The binder covered one flank of the target, a BTB domain-containing protein from Hemiptera: an exposed β-strand, the loops at either end of it, and the helices alongside. The target sequence may represent only one domain of that protein.

Target: MSSENQHFCLKWNHHQNTLVSLFSSLLDSNTFVDCTLAAGGKQIKAHKMILSACSPYFKEILLEHDDMHPIIILNSISFSELTAIVGFMYRGEVNVSQEMLPTFLKAANALQIKGLTNDEDTDGGDETDE

Starting binder, an 83-residue minibinder: GEISVLIETPAGPYIFRIDKSDIDKNKEIQYVKAILIKPDGSEEEITVRLKKLPRTREYVLSGGIIRADGRNYPFIQIIDLPQ

The two are predicted to dock like this:
């Protein structure tokens, strides 16, 4: 009698790590990119979905501009800071030198990068703030 | 006093200016008028959003858009507003 109504949970071990590795690979190969970030006269192509998931600030900009492939000018951020921030968004970690750390954290705070700021819902991405 | 900033874009150099007296140091989030100077020398008034960075005298400027060649270039600027 007993086994009717049994349910089986099928699990993919390391599913999250596999997806993170895939997204990092897509970044490195410029595959499926739909957004360009410009800083210091140089550019990085990335994915709107990842940028929006990791930063309320990018989410706000990308929702307001429905361009197919927007180019966002990050005028106050160096290219090495931008590269490090993008790496953090895709991989969840980044190595920065002691010399770079203060300006890196300032740039991450300006872009509201989750996991690098303690103020995770400070503002403008929440339209019900007021 | 004015803050004047050069922004390099694929469509050329742009300059924007904000009058410091238009910035309320007591507000965390505010909207102010800025003047955008195009490569041809013409000017456009834009409205930008300023958000104060915690524990600093700096503001993150957003909502500014440079329109050129049928494209939109949103930009971010950090503005230092010392005493």
């Amino acid at each position: 009698m007993s086994s009717e109504n049994q349910h089986f949970c099928l699990k993919w071990n390391h599913h999250q790590n596999t997806l993170v590795s895939l997204f990092s690979s897509l970044l490195d190969s410029n595959t499926f990119v739909d957004c360009t970030l410009a800083a210091g006269g140089k550019q990085i192509k990335a994915h709107k979905m990842i940028l929006s998931a990791c930063s309320p600030y990018f989410k706000e900009i990308l929702l307001e501009h429905d361009d197919m492939h927007p180019i966002i000018i990050l005028n106050s951020i160096s290219f090495s800071e931008l590269t490090a921030i993008v790496g953090f968004m895709y991989r969840g970690e980044v190595n920065v030198s002691q010399e770079m750390l203060p300006t890196f954290l300032k740039a991450a705070n300006a872009l509201q990068i989750k996991g690098l700021t303690n103020d995770e819902d400070t503002d403008g991405g929440d339209e019900t703030d007021e | 006093g004015e803050i004047s900033v050069l922004i390099e874009t694929p469509a050329g150099p742009y300059i924007f200016r904000i009058d410091k007296s238009d910035i309320d140091k007591n507000k965390e989030i505010q909207y102010v008028k800025a003047i955008l100077i195009k490569p041809d020398g013409s000017e456009e008034e834009i409205t930008v959003r300023l958000k104060k960075l915690p524990r600093t005298r700096e503001y993150v400027l957003s909502g500014g858009i440079i329109r050129a060649d049928g494209r939109n270039y949103p930009f971010i600027q950090i503005i230092d507003l010392p005493q």

Every structure and outcome here came from prediction, and no affinity was measured.

In the starting model, the binder's sixth strand paired with the target's strand through backbone hydrogen bonds to I73 and N75. Binder I76 sat against target Y57, I61 and L74, while binder R49 and E58 formed salt bridges with target E60 and K106. Each round made two swaps in the baseline, the best binder so far, so neither swap could be judged alone.

Round 1 tried V5→L and R71→W, and computed binding went down. In the binder's sixth strand, R71 had hydrogen-bonded to the backbone of target H69, a residue the tryptophan only grazed. Losing arginine's long, flexible donor may have been the cost. Position 5, in the first strand, had little contact to lose.

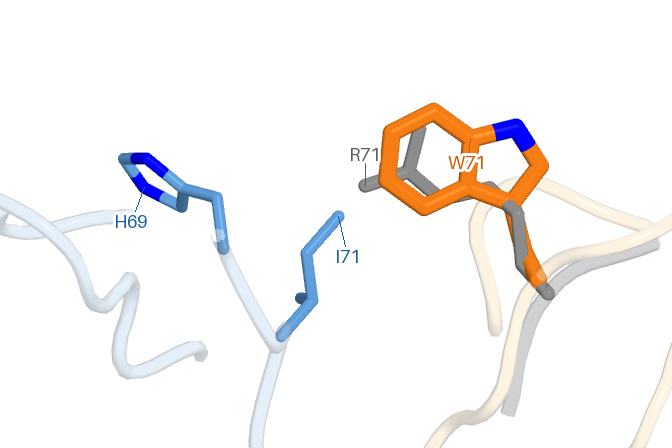
R71→W near target H69 and I71, with the old side chain gray, the new one orange and the target's residues blue. These views use one predicted model apiece and draw its polar contacts as dashes; only those that persist from model to model count as bonds in the text.

With the loop swaps R57→K and E58→D, the round 2 design was less likely to bind, by the model. Position 57 made no lasting contact either way. The shorter aspartate gave up the salt bridge to target K106 and hydrogen-bonded to target Y57. The pose shifted, and binder V60, S62 and I76 lost packing contacts, which may have outweighed the new ones.

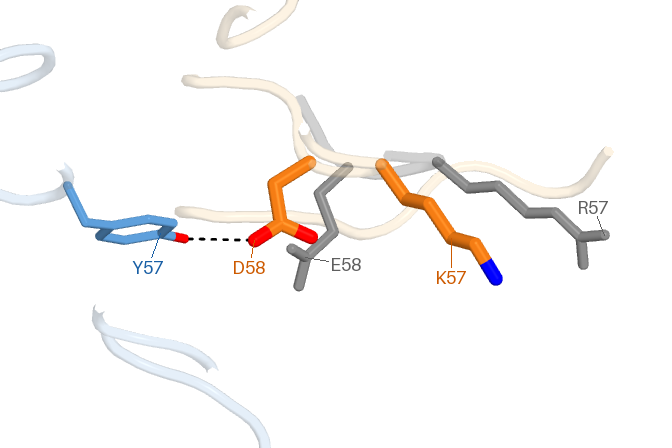
E58→D and R57→K with target Y57, the old binder laid onto the new pose.

E8→Y and I29→R, in round 3, lowered computed binding. Like the glutamate before it, the tyrosine in the first strand only brushed target I73 and N75, and the arginine in the third just reached target T122. The contacts did not explain the drop.

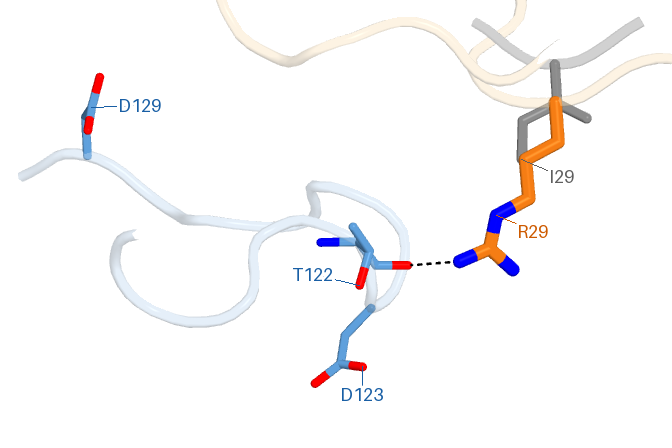
I29→R with target T122, D123 and D129.

Round 4 brought P10→H and N72→F, and computed binding fell sharply. The model could no longer place the binder reliably. Loop residue P10 had lightly touched target Q43 and I73, and N72, in the pairing strand, target D67 and I71. Bulky rings may have crowded these margins.

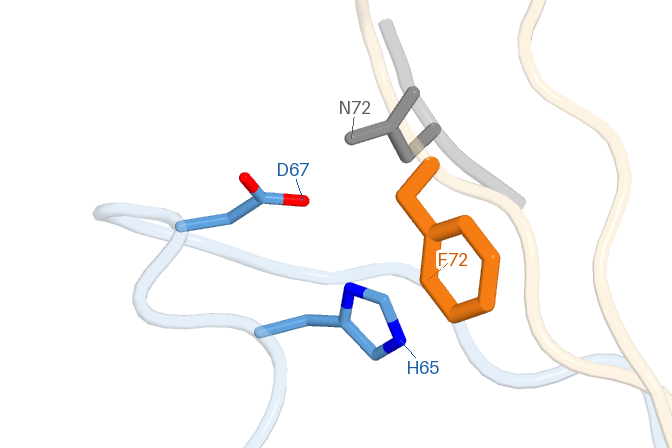
N72→F with target H65 and D67.

After E58→K and S62→Q in round 5, computed binding held about level, and the baseline stayed. The lysine still lay against target K106, now with like charges side by side, and the glutamine kept serine's contact with target Y57. Binder I76 gained contact with target A110. The salt bridge at position 58 thus appeared dispensable.

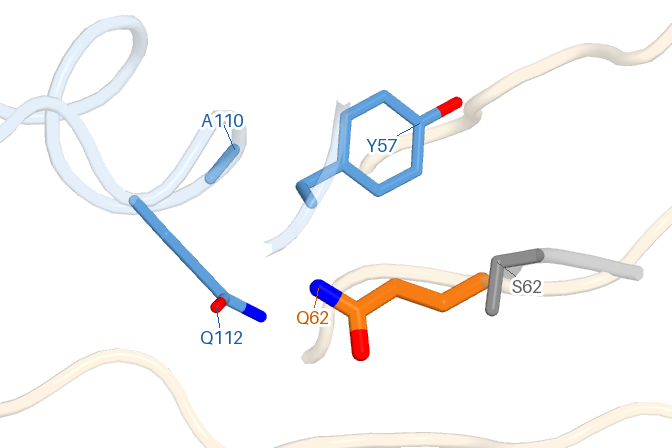
S62→Q with target Y57, A110 and Q112.

Round 6 paired R49→Q with E58→D, leaving a design less likely to bind, by the model. No trustworthy pose emerged. Neutral glutamine could not replace the fourth strand's salt bridge to target E60, and aspartate shortened the reach toward target K106. Given round 5, the loss of R49 was a plausible cause, though aspartate had also figured in round 2's decline.

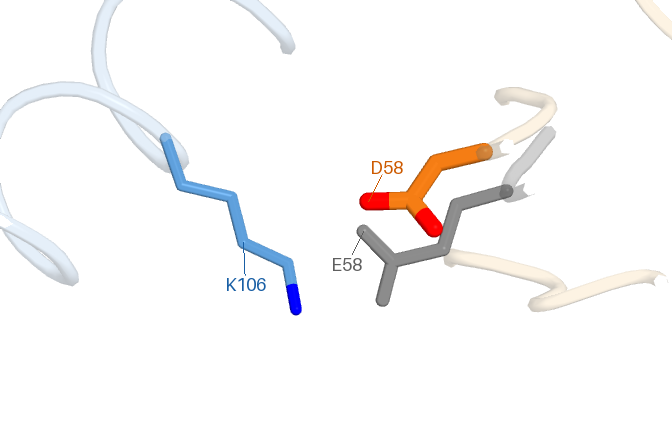
E58→D with target K106, the variant laid onto the earlier design's pose.

In round 7, P54→E and N72→V sent computed binding far down. The binder's placement became uncertain. Loop residue P54 had only skimmed target N109, but may have stiffened its loop. Position 72 had again traded a small polar side chain for a nonpolar one, perhaps a poor neighbor for target D67.

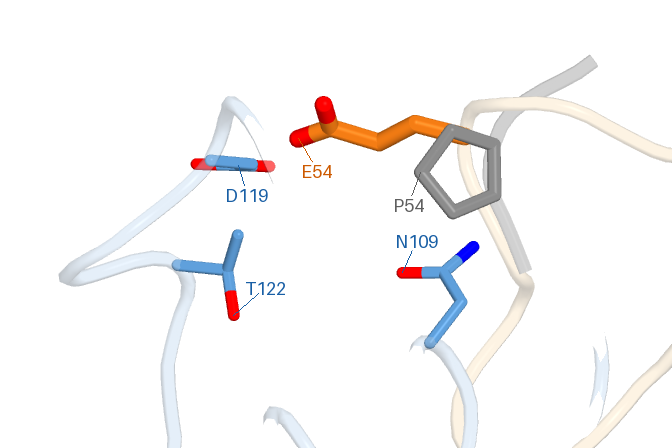
P54→E with target N109, D119 and T122, the variant laid onto the earlier design's pose.

E28→R and Y73→T made the round 8 design much less likely to bind, by the model. It had no dependable pose. Loop residue E28 had been clear of the target, whereas Y73 had rested on target I71. Threonine offers far less surface to cover an isoleucine, making it the likelier culprit.

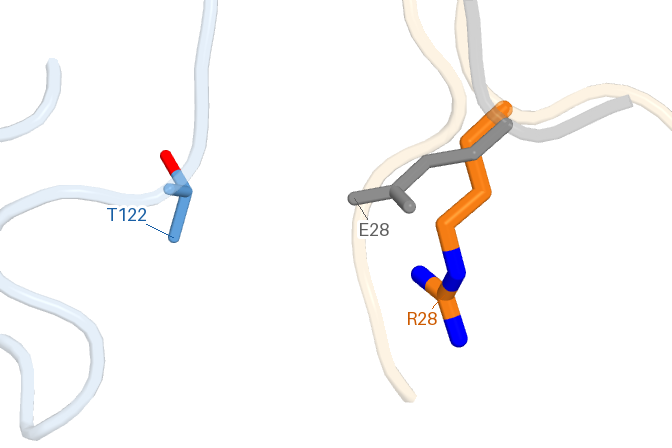
E28→R with target T122, the variant laid onto the earlier design's pose.

Round 9 introduced R71→E and P74→E into the pairing strand, and computed binding dropped steeply. The model settled on no convincing arrangement. Glutamate could not donate arginine's hydrogen bond to the target H69 backbone. At position 74 it would have put a charge where proline had nestled against target I61 and H65, close to the acidic target D67.

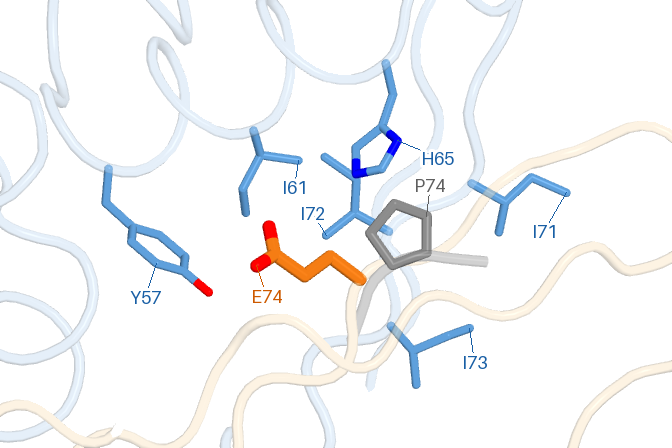
P74→E with target Y57, I61, H65 and I71 to I73, the variant laid onto the earlier design's pose.

For E8→V and L53→R, in round 10, computed binding went down by a wide margin. Again the docking was unreliable. E8 had been peripheral, but loop residue L53 had leaned on target N109 and A110. An arginine there may have fitted poorly against the helix and been repelled by target K106.

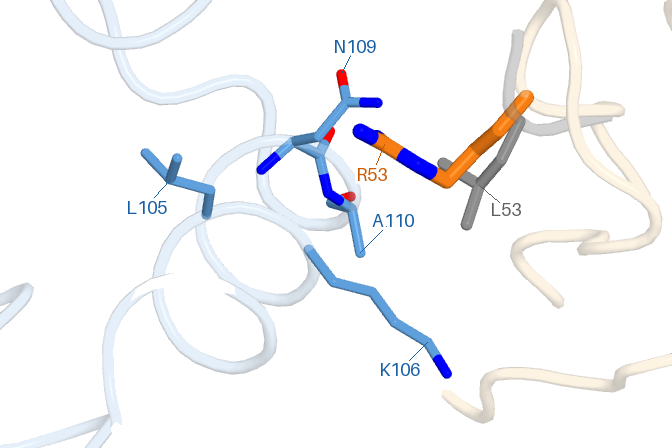
L53→R with target L105, K106, N109 and A110, the variant laid onto the earlier design's pose.

Round 11 tried L6→Q and P74→Y, and computed binding went up, making this the new baseline. Position 6 kept its backbone hydrogen bond to target N75. The tyrosine gave up proline's contact with target I61 but spread across H65, D67, P70 and I72, hydrogen-bonding to D67. Unlike proline it has a backbone NH, and strand pairing now extended to target I71. These gains suggested that tyrosine was the main contributor.

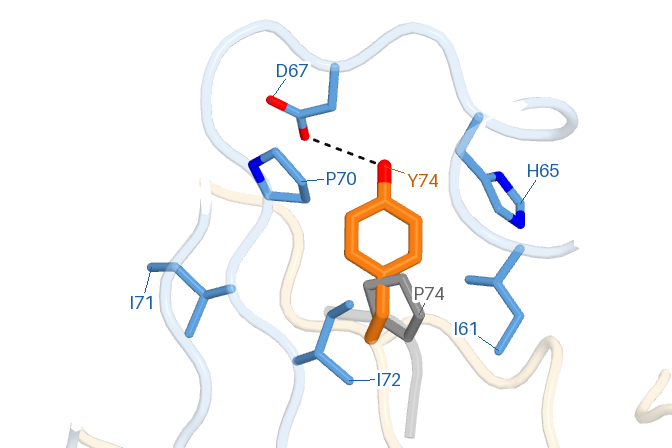
P74→Y with target I61, H65, D67, P70, I71 and I72.

With P54→S and I65→T in round 12, computed binding declined. The serine found a hydrogen bond to target D121, but the smaller, polar threonine in the fifth strand kept little of isoleucine's contact with target H65. Binder Q77 also lost its hydrogen bond to target S76. The new loop contact apparently did not compensate.

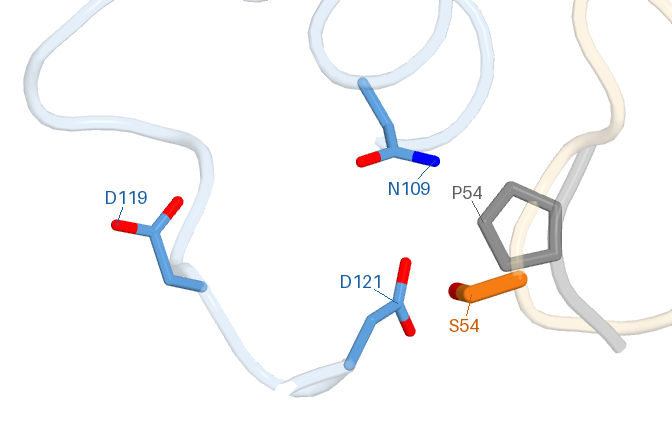
P54→S with target N109, D119 and D121.

Round 13's I65→L and Y74→L gave a design less likely to bind, by the model. L74 preserved the backbone pairing and the contacts with target H65 and I72, but lost P70 and the hydrogen bond to D67. L65 no longer held against target H65. The result suggested that side-chain shape and the tyrosine hydroxyl mattered beyond strand pairing.

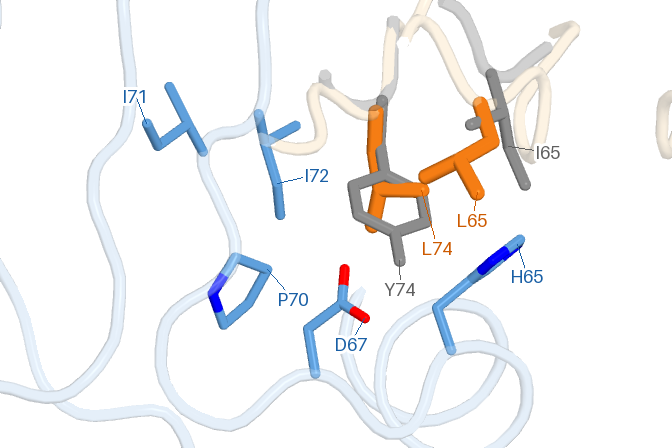
Y74→L and I65→L with target H65, D67, P70, I71 and I72.

E8→N and G63→S, in round 14, raised computed binding, and both were carried forward. Position 8, previously marginal, made a backbone hydrogen bond to target N75. Serine gave the fifth strand a hydrogen bond to target Y57 where glycine had made no regular contact. Binder Y59 settled against target K106, and binder L61 against target Y57 and A110, while the E58 salt bridge disappeared. A better seat on the helices may have contributed.

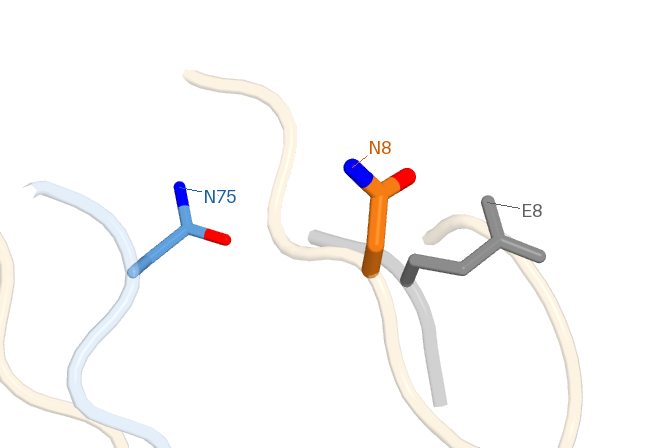
E8→N with target N75.

Round 15 added T47→E and S62→L, and the design was more likely to bind, by the model, so it became the baseline. Position 47, in the fourth strand, stayed off the target, and position 62 only grazed target Y57 before and after. Elsewhere, binder I7 met target I73, and binder Y31 and Q77 hydrogen-bonded to target E64 and S76. The hydrogen bonds just gained by N8 and S63 were lost. Any benefit seemed indirect.

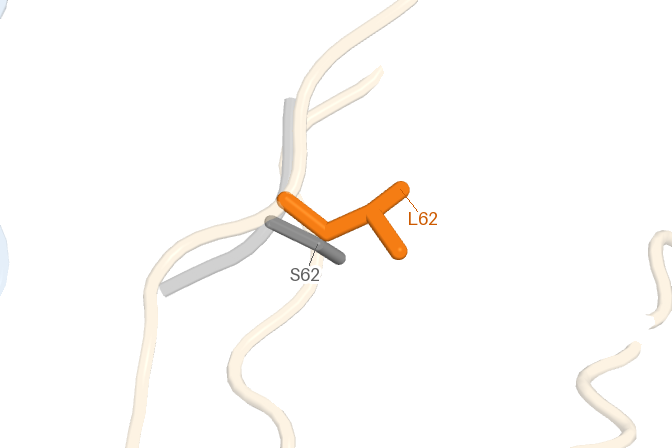
S62→L, with no target residue close enough to be drawn.

In round 16, S4→V and P10→K took computed binding down. Neither position engaged the target before or after. However, binder T9 lost contact with target I73, Y31 with target E64, and L53 with target Q112. The proline may have helped shape the loop beside T9.

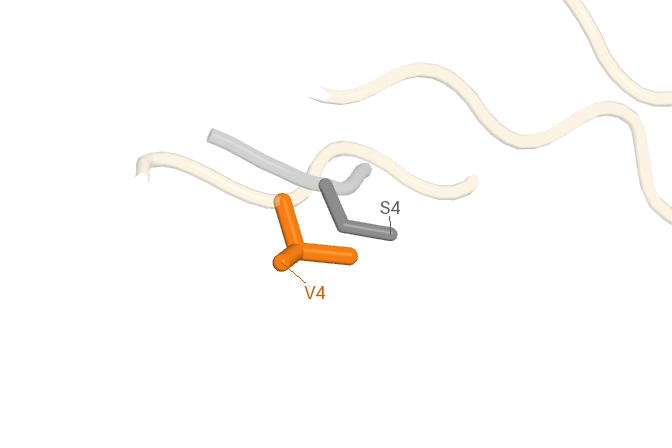
S4→V, with no target residue close enough to be drawn.

Y14→Q and E58→D left the round 17 design less likely to bind, by the model. Both Y14, in the second strand, and E58 lay away from the target, as did their replacements. The N8 and S63 hydrogen bonds returned, but binder T9, K51 and L53 lost contact with target I73, Y57 and Q112, respectively. No direct contact explained the outcome.

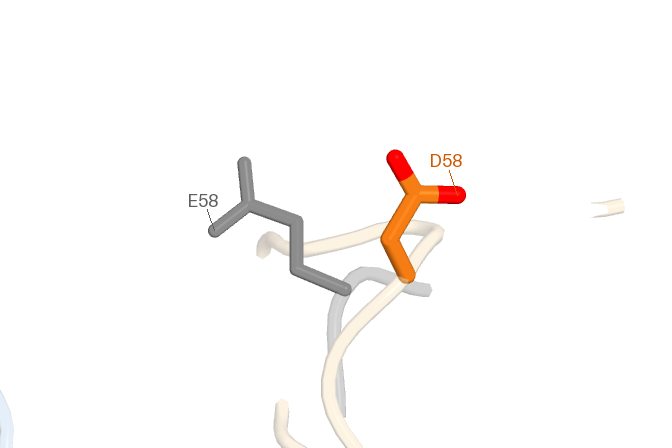
E58→D, with no target residue close enough to be drawn.

Round 18 repeated P54→S and I65→T on the newer baseline, and computed binding again went down. This time the serine found no partner, and the threonine once more drew back from target H65. Binder Y31 lost its hydrogen bond to target E64, and K51 its contacts with target Y57 and E60. The repeat supported keeping the original pair.

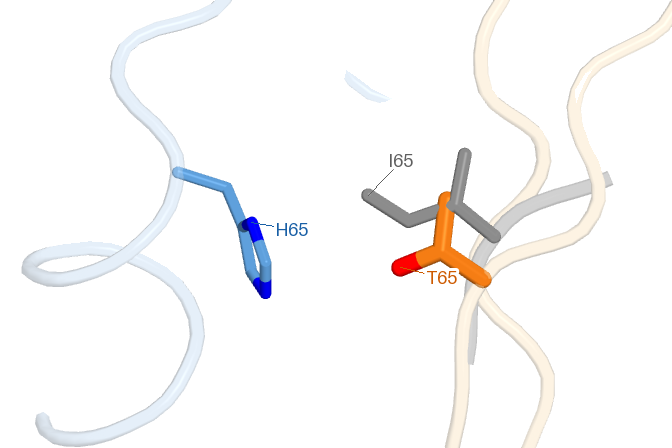
I65→T with target H65.

With I65→L and I76→H in round 19, computed binding went far down. Leucine made only slight contact with target H65. Histidine kept the backbone pairing and the contacts with target Y57 and L74, but exchanged target I72 for A110 and L111. Burying a polar ring among these largely hydrophobic residues was probably costly, although L65 could have shared the blame.

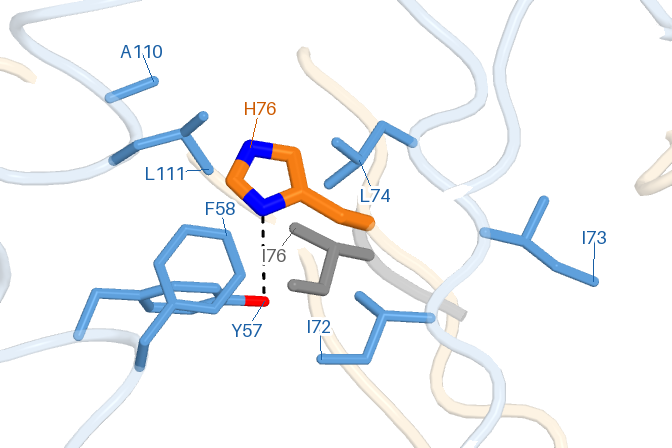
I76→H with target Y57, F58, I72, I73, L74, A110 and L111.

The best design overall came from round 15 and carried L6→Q, E8→N, T47→E, S62→L, G63→S and P74→Y. Its computed binding was far above the start's, and its interface was predicted with confidence.

Final binder: GEISVQINTPAGPYIFRIDKSDIDKNKEIQYVKAILIKPDGSEEEIEVRLKKLPRTREYVLLSGIIRADGRNYYFIQIIDLPQ

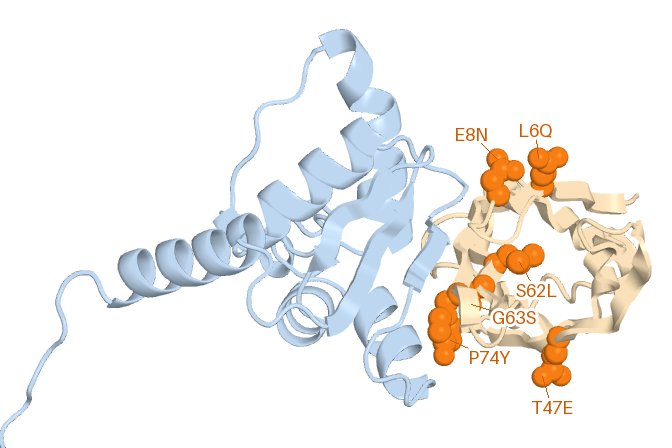
The whole final complex, with the target pale blue, the binder pale orange and side chains that differ from the start as orange spheres.

For this target, the predictions favored a binder strand paired with target I71, I73 and N75, continued by a backbone bond to S76. On that strand they favored an aromatic at binder 73 over target I71 and I73, a tyrosine at 74 reaching target D67, and a hydrophobic isoleucine at 76 against target Y57, I72 and L74. Around it, the preferred design had I65 on target H65, L53, Y59, L61 and I78 around target A110, and basic R49 and K51 facing the acidic patch of target E60 and E64.

The predictions argued against polar or charged replacements at binder 53, 73 and 76, glutamate at 74, aspartate at 58, and giving up R49, I65, R71, N72 or the loop prolines P10 and P54. Because the swaps came in pairs, each of these preferences remained an inference.